Researcher: What is the target, and where does the binder sit?

Modeller: It is a roadblock/LC7 domain-containing protein from Cellvibrio. The site takes in an exposed strand, neighbouring helices and loops, and the chain's N-terminal stretch. All structures and outcomes here are computed, with no experimental check.

Researcher: The target sequence is: MMIEKNDFVIEKSELKNIFSKIFSSCNSIYATLISTTDGHPLVKQSRVNLNESTLAAMTSSCIALGDRIATEVEQNGCELTLIQNTEGYLAIKRVSRKWVITVLADKNVNLGLLLTATKNAAKLLEEELLASIKN

The starting design, an 83-residue minibinder, is: SEDFDIEFFGADGQVKDASAALKRAKKIVKKSGNKELSESFRILERAHDAFLKYYKKGELSESESALFVSVLEEALANLEDAA

Predicted structure:
């Protein structure tokens, strides 16, 4: 079987489309990062200066801790962490075994919209990832 | 996209991590004795070898390489879970 370089490449245009949907769904969202559970940043779009390497590492640790807490209380794996801060929110959502999406919003965000936008984006990303694997 | 730049990041160390992930998956699949999982693993192994060829030739950008190895690692993790 011949393997070509495009067999495992996710189209950047599809990732751009998913990010566009996130920002258009909720004006209070100002940054989005896709990273790996090993702490590697993959894709960022942000209206503010955001250290993608630091955030990727921190979200990796957050998911790992969430997984351990979930196991301790017999709830299995951690799927979503919401952190409410003085000046905003961040939603950290597991996309897959290796991918995590982190969405940042200002303090005026509608929390339901933030969570819905984050979950929808994660679903679309997982679908793109699975499509790439099947090739 | 919107009125601000989207940024794709490179494969800083990830190429080496993908090779390690391949080795881990090989051991787990071999221990399982599952023929279908072994066939799936060989497909991923060939994809990794092809990736390395294109990567060493400079035919892939760093961000393309990062995306590729992250997909490969995802597929390997899924294979381990099925084992």
């Amino acid at each position: 079987m011949m393997i070509e370089k495009n067999d495992f490449v996710i189209e950047k245009s599809e990732l751009k489309n998913i990010f566009s949907k996130i920002f258009s769904s909720c004006n209070s969202i100002y940054a989005t990062l896709i990273s790996t559970t090993d702490g590697h940043p993959l894709v960022k779009q942000s209206r503010v200066n955001l250290n993608e390497s630091t955030l990727a590492a921190m979200t990796s640790s957050c998911i790992a801790l969430g997984d351990r807490i979930a196991t301790e209380v017999e709830q299995n794996g951690c799927e979503l962490t919401l952190i409410q801060n003085t000046e905003g929110y961040l939603a950290i959502k597991r996309v897959s075994r290796k991918w995590v999406i982190t969405v940042l919003a200002d303090k005026n965000v509608n929390l339901g919209l933030l969570l819905t936008a984050t979950k929808n984006a994660a679903k679309l990303l997982e679908e793109e990832l699975l499509a790439s694997i099947k090739n | 996209s919107e009125d601000f730049d989207i940024e794709f990041f490179g494969a800083d160390g990830q190429v080496k991590d993908a090779s390690a992930a391949l080795k881990r998956a090989k051991k787990i699949v071999k221990k399982s004795g599952n023929k279908e999982l072994s066939e799936s693993f060989r497909i991923l192994e060939r994809a990794h070898d092809a990736f390395l060829k294109y990567y060493k030739k400079g035919e892939l950008s760093e961000s393309e390489s990062a995306l590729f190895v992250s997909v490969l690692e995802e597929a390997l993790a899924n294979l381990e879970d099925a084992a």

Each candidate makes swaps in the current lead, initially this design, and is compared with it. Binder Ser1 grazes target Gln45, binder Asp5 grazes target Lys44 to Ser46, and binder Leu44 has no stable contact. How does Ser1Pro + Asp5Glu + Leu44Met change affinity?

Modeller: It probably lowers it sharply. No reliable pose is predicted, which such faint contacts don't explain.

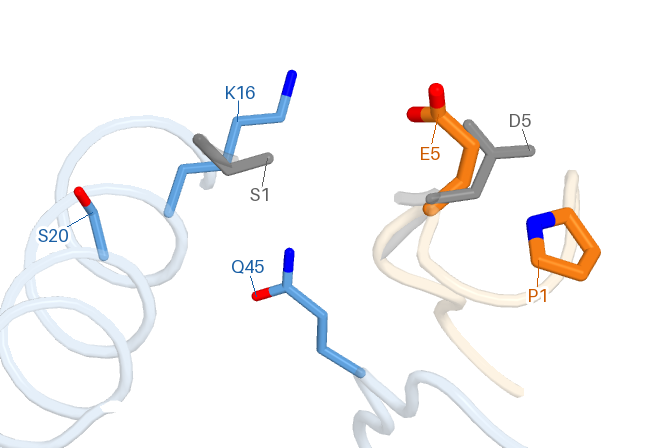
Asp5Glu and Ser1Pro near target Lys16, Ser20 and Gln45, with old side chains gray, new ones orange and target residues blue. Dashes in these pictures mark polar contacts in a single prediction; a bond that most other predictions lack is treated as absent in the text.

Researcher: Binder Phe4 packs against target Phe23 and Gln45 to Arg47. Binder Glu74 hydrogen-bonds to the target's Ser96 to Lys98 loop. Does Ser1Tyr + Phe4Asn + Glu74Val damage the interface?

Modeller: Yes, predicted binding suffers badly. Tyr1 finds no partner, Asn4 keeps only a backbone hydrogen bond to target Gln45, and Val74 cannot hydrogen-bond to the loop. Either the lost packing or the lost bonds could be responsible.

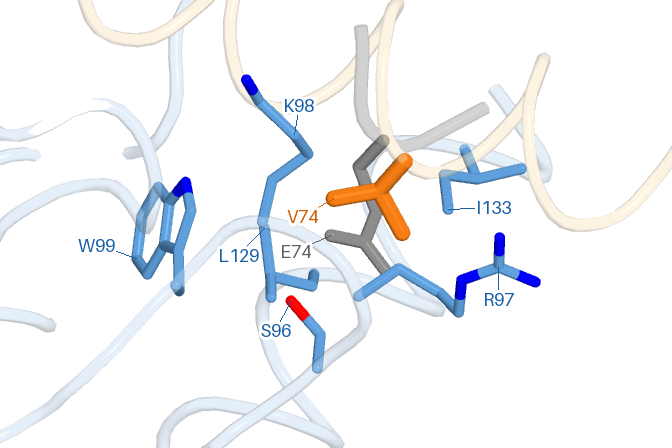
Glu74Val beside target Ser96, Arg97, Lys98 and Ile133.

Researcher: Binder Phe8 lies against target Lys12, Leu15, Lys16 and Val43, while binder Ala47 brushes target Ile3 and Phe8. Predict the consequence of Phe4Ile + Phe8Tyr + Ala47Ser for target engagement.

Modeller: Probably much weaker engagement. Ile4 misses target Phe23, Tyr8 loses target Leu15 and Lys16, and binder Ile6 and Leu67 shed packing too. The added hydroxyl may suit that greasy patch poorly, though its effect isn't isolated.

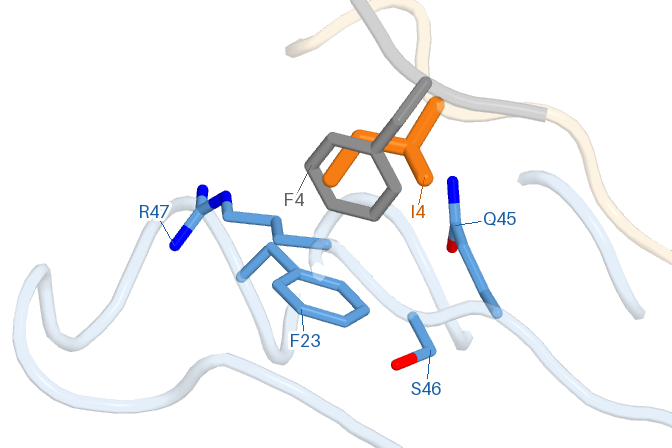
Phe4Ile beside target Phe23, Gln45, Ser46 and Arg47.

Researcher: Binder Val71 rests on target Leu129 and Ser132. What does Val71Ala do to affinity?

Modeller: It probably leaves it about unchanged, and the current lead stays. Ala71 only skims that surface, suggesting valine's extra bulk contributes little.

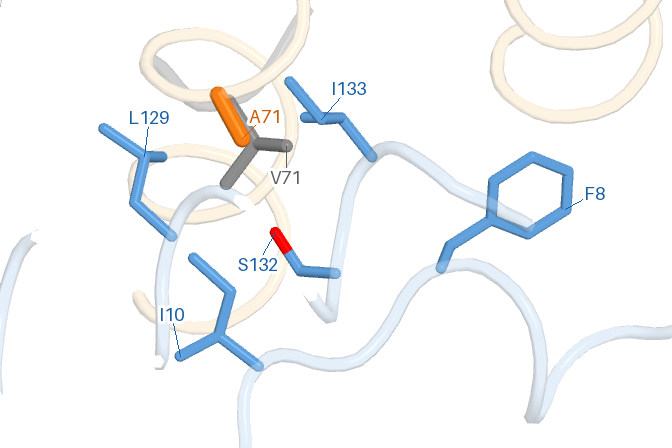
Val71Ala near target Leu129, Ser132 and Ile133.

Researcher: Binder Leu67 packs on target Lys12, Leu15 and Trp99, and binder Asp12 grazes target His40. Is Phe8Ile + Asp12Asn + Leu67Phe harmful?

Modeller: Yes, binding likely suffers greatly, with no trustworthy pose. Binder positions 8 and 67 both cover target Leu15, so reshaping them together may spoil the fit.

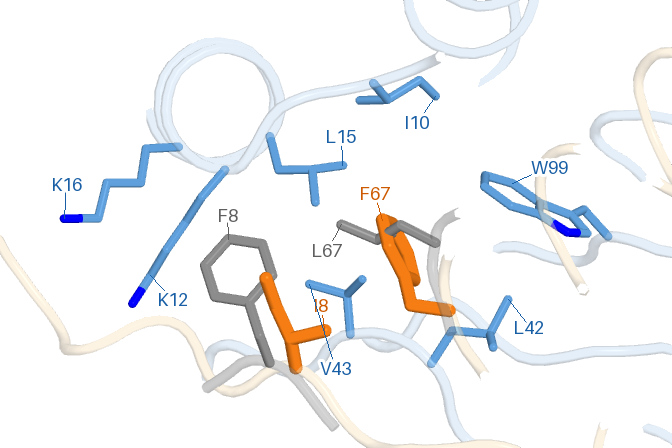
Leu67Phe and Phe8Ile around target Lys12, Leu15, Val43 and Trp99.

Researcher: Binder Glu7 pairs backbones with target Lys44 and forms a salt bridge to it. Binder Asp17 hydrogen-bonds to target His40, and binder Ser61 brushes target Lys12. What follows from Glu7Arg + Asp17Phe + Ser61Asn?

Modeller: Probably far weaker engagement, and the complex is not modelled with confidence. Arginine would face a like charge, and phenylalanine cannot make aspartate's hydrogen bond, so either could contribute.

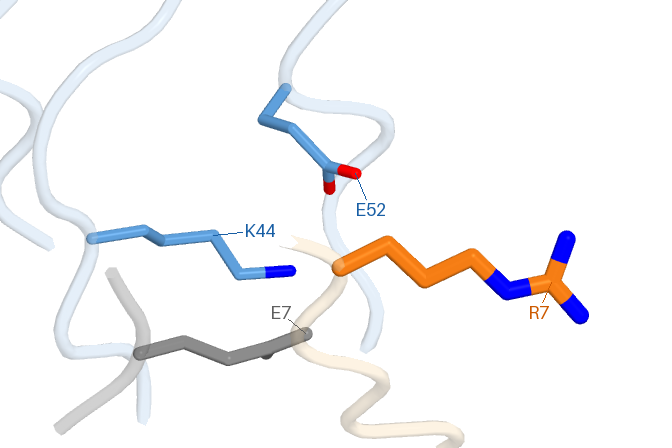
Glu7Arg, overlaid on the earlier design's pose, near target Lys44 and Glu52.

Researcher: Binder Phe9 packs on target Pro41 to Lys44 and Glu52, pairing backbones with target Leu42. How does Phe9Ile change affinity?

Modeller: It probably lowers it greatly, and no dependable pose emerges. Isoleucine is also hydrophobic, so shape seems the issue, perhaps its branch next to the backbone.

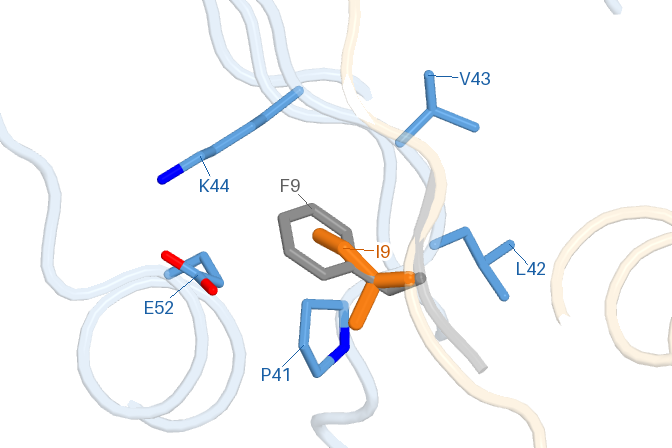
Phe9Ile beside target Pro41, Leu42, Val43, Lys44 and Glu52.

Researcher: Binder Gln14 leans on target His40, and binder Arg46 grazes target Met1 and Ile3. Binder Ser70 touches target Leu42 and hydrogen-bonds to target Trp99. Would Gln14Ala + Arg46Glu + Ser70Gln hurt the interface?

Modeller: Yes, binding likely suffers. Ala14 and Glu46 lose touch, while Gln70 reaches target Thr36 but drops the hydrogen bond. The new packing apparently doesn't repay those losses.

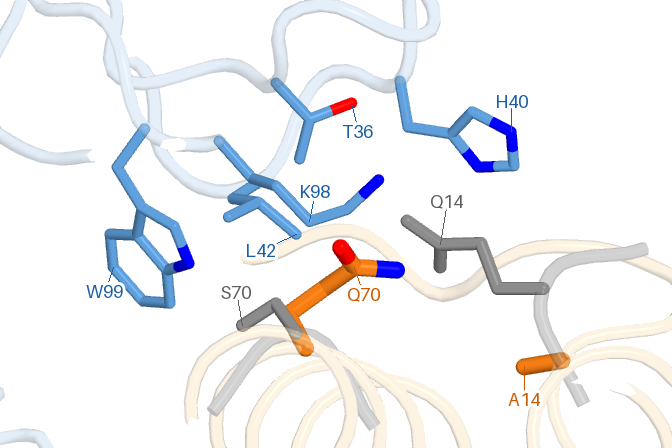
Ser70Gln and Gln14Ala near target Thr36, His40, Leu42 and Trp99.

Researcher: Binder Glu59 makes a backbone hydrogen bond with target Lys5. Predict the effect of Ser1Glu + Glu7Asp + Glu59Arg.

Modeller: Probably much weaker engagement. Asp7 keeps the pairing and salt bridge with target Lys44, but Glu1 and Arg59 hold nothing, and binder Tyr54 and Leu60 also release target Lys5. That release may matter, though the cause is unresolved.

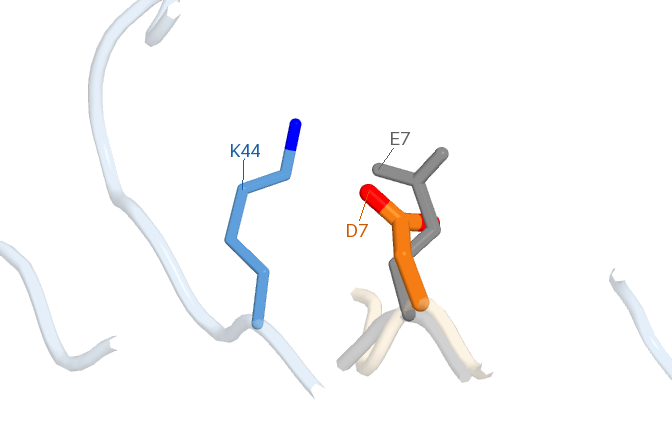
Glu7Asp beside target Lys44.

Researcher: Binder Glu2 skims target Ser20 and Gln45. Binder Glu74, besides its hydrogen bonds, packs on target Leu129 and Ile133. How does Glu2His + Glu7Val + Glu74Asp affect affinity?

Modeller: It probably lowers it steeply. His2 makes no lasting contact, and Val7 keeps the backbone pairing without the salt bridge. Asp74 retains the loop's hydrogen bonds but seems too short for target Leu129 and Ile133.

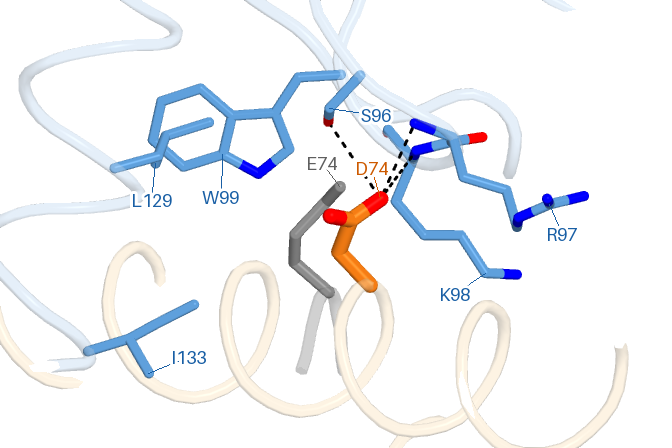
Glu74Asp near target Ser96, Arg97, Lys98, Leu129 and Ile133.

Researcher: Binder Ile6 sits among target Lys16, Phe19, Val43 and Gln45. Can you tell me whether Ile6Thr + Ala47Tyr + Leu67Ser does damage?

Modeller: Yes, binding likely suffers severely. Thr6 hydrogen-bonds to target Gln45 but loses target Val43. Ser67 gives up target Lys12 and Leu15, bonding instead to the target's N-terminal backbone, and Tyr47 packs on that stretch. These gains seem poor substitutes for hydrophobic cover.

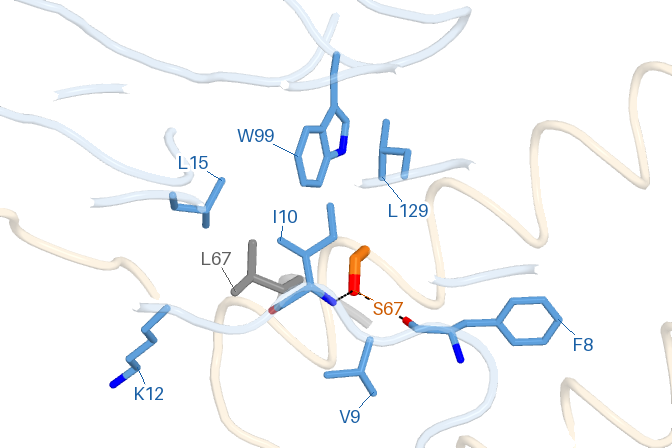
Leu67Ser among target Phe8, Ile10, Lys12, Leu15 and Trp99.

Researcher: Binder Ile43 has only a glancing contact with target Met1. What do you predict for Ile43Leu?

Modeller: Probably weaker engagement. Leu43 brushes target Ile3 instead, a shift too small to explain the decline.

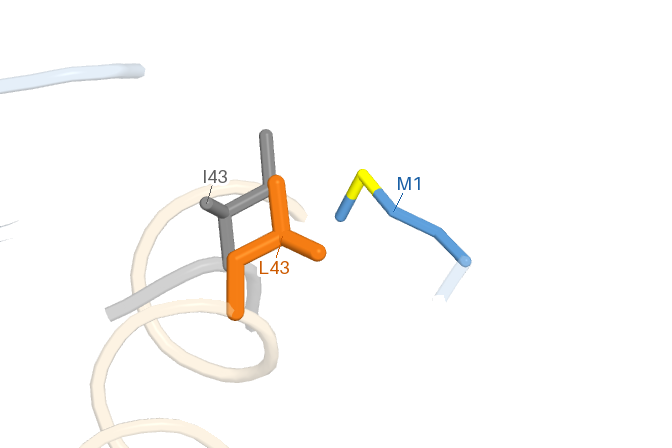
Ile43Leu near target Met1.

Researcher: Binder Glu73 touches target Lys98 and lies near the like charge of target Asp38. How does Glu2Gln + Arg46Ile + Glu73Asp alter affinity?

Modeller: It probably leaves it much the same, so the current lead stands. Gln2 packs on target Arg47, Ile46 skims target Ile3, and Asp73 keeps the same neighbours. These positions appear fairly tolerant.

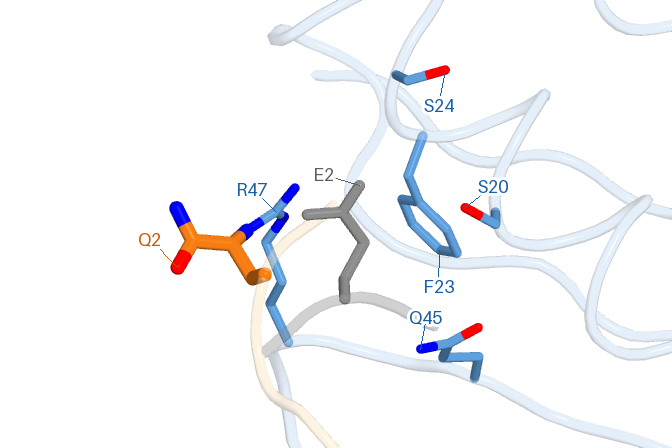
Glu2Gln near target Ser20, Phe23, Gln45 and Arg47.

Researcher: Back to binder Phe4, on target Phe23 and Gln45 to Arg47. Does Phe4Leu alone damage the interface?

Modeller: Yes, binding likely suffers. Leu4 keeps most partners but loses target Ser46. A broad aromatic ring probably covers this spot better than leucine, isoleucine or asparagine.

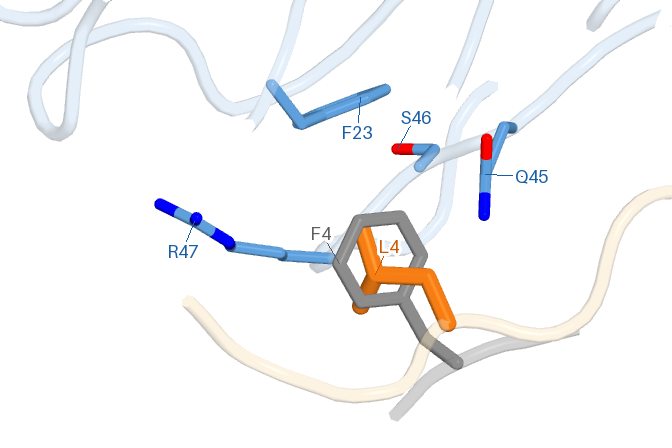
Phe4Leu beside target Phe23, Gln45, Ser46 and Arg47.

Researcher: Binder Glu7 still holds target Lys44 through backbone and charge. Predict the consequence of Glu7Ile.

Modeller: Probably far weaker engagement, without a credible pose. Isoleucine removes the charge pairing, a plausible cause, although the candidate with aspartate here also fares poorly alongside other swaps.

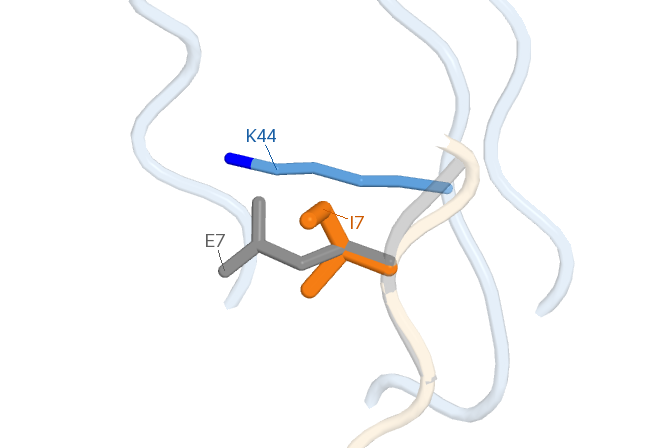
Glu7Ile beside target Lys44.

Researcher: Binder Leu44 lacks a stable partner, binder Ala50 packs on target Ile3, and binder Glu64 grazes target Lys12. How does Leu44Lys + Ala50Ile + Glu64Leu change affinity?

Modeller: It probably lowers it drastically, leaving the pose uncertain. The swaps might disturb the binder's own helix packing or remove a useful acid near target Lys12, but the contacts can't say.

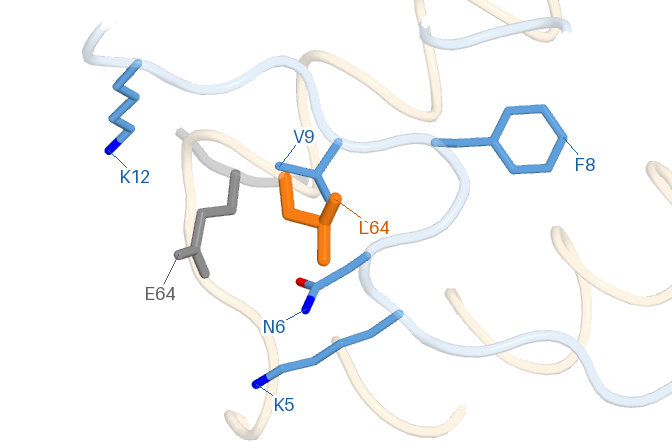
Glu64Leu, overlaid on the earlier design's pose, near target Lys5, Phe8 and Lys12.

Researcher: Binder Glu39 makes no consistent contact with the target. Does Glu39Lys harm the interface?

Modeller: No, it likely benefits binding, and this becomes the current lead. Lys39 touches nothing on the target either. Binder Tyr54 moves from target Lys5 to Met1, while binder Ala50 and Glu59 lose their N-terminal contacts. None of that explains the gain, which may be indirect.

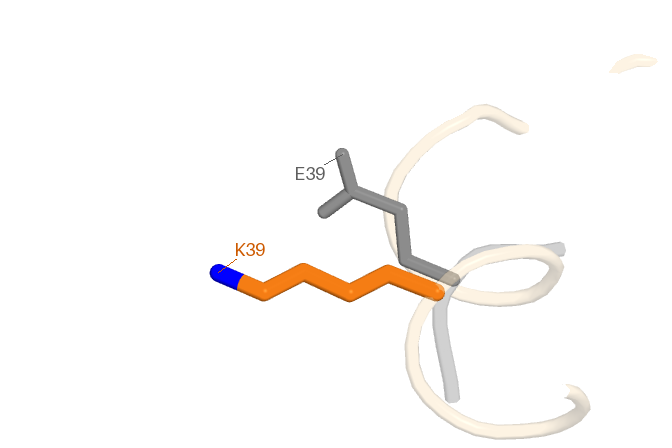
Glu39Lys, with no target residue close enough to be drawn.

Researcher: With Lys39 carried forward, binder Phe9 still lies on target Pro41 to Lys44 and Glu52. Binder Ile43 has no steady partner, and binder Glu64 grazes target Lys12. Predict the consequence of Phe9Leu + Ile43Arg + Glu64Asp.

Modeller: Probably stronger engagement, so all three are kept. Leu9 preserves phenylalanine's contacts, which fits the idea that isoleucine's shape is at fault. Arg43 hydrogen-bonds to target Asn135 and the backbones of target Asn6 and Ile133, and packs on target Phe8. Asp64 forms a salt bridge with target Lys12. The new polar links plausibly help, but no swap can take sole credit.

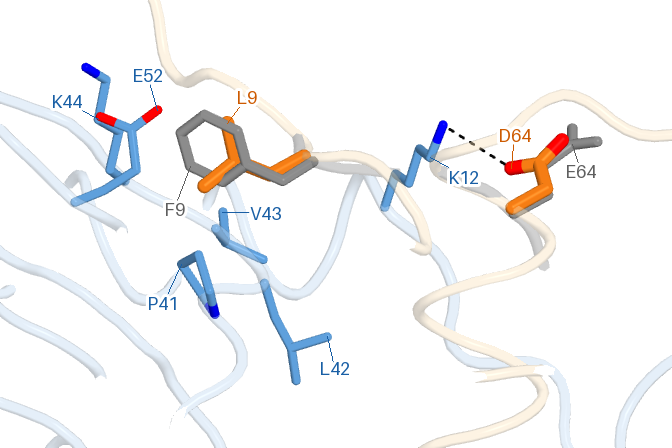
Phe9Leu and Glu64Asp near target Lys12, Pro41 to Lys44 and Glu52.

Researcher: Which design is best overall?

Modeller: The one with Phe9Leu + Glu39Lys + Ile43Arg + Glu64Asp. It has a confidently modelled interface and is predicted to bind far better than the start.

Its sequence is: SEDFDIEFLGADGQVKDASAALKRAKKIVKKSGNKELSKSFRRLERAHDAFLKYYKKGELSESDSALFVSVLEEALANLEDAA

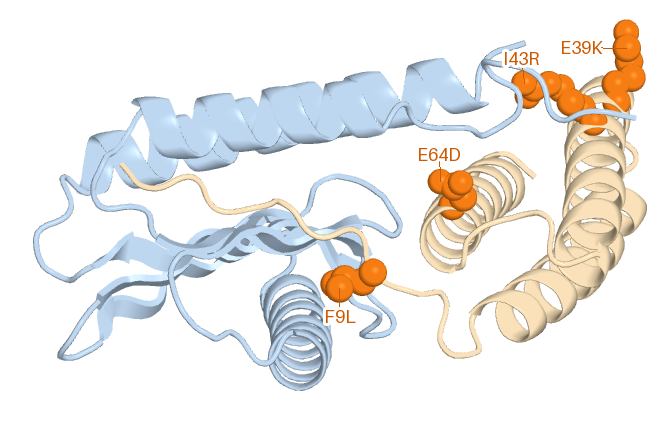
The whole final complex, with the target pale blue, the binder pale orange and side chains that differ from the start as orange spheres.

Researcher: What does this target want from a binder?

Modeller: The predictions favor an extended binder segment paired with the backbone of target Leu42 and Lys44. Along it they favor phenylalanine at binder position 4, glutamate at 7, and leucine or phenylalanine at 9. Glu7's salt bridge is absent from the final model, so charge may not be its whole role.

On evidence from combined swaps, they also favor binder Ile6, Phe8 and Leu67 covering the patch around target Leu15, Phe19 and Val43, Ser70 bonded to target Trp99, and Glu74 reaching the target's Ser96 to Lys98 loop. Binder Arg43 bridging the target's two ends and Asp64 facing target Lys12 appear useful, as does Lys39, for unclear reasons. Binder positions 2, 46, 71 and 73 allow some variation.

They disfavor isoleucine at binder positions 7 and 9, leucine at 4 and 43, and, less certainly, polar replacements over the hydrophobic patch. Even positions with little target contact can shift predicted binding, so none should be assumed free to change.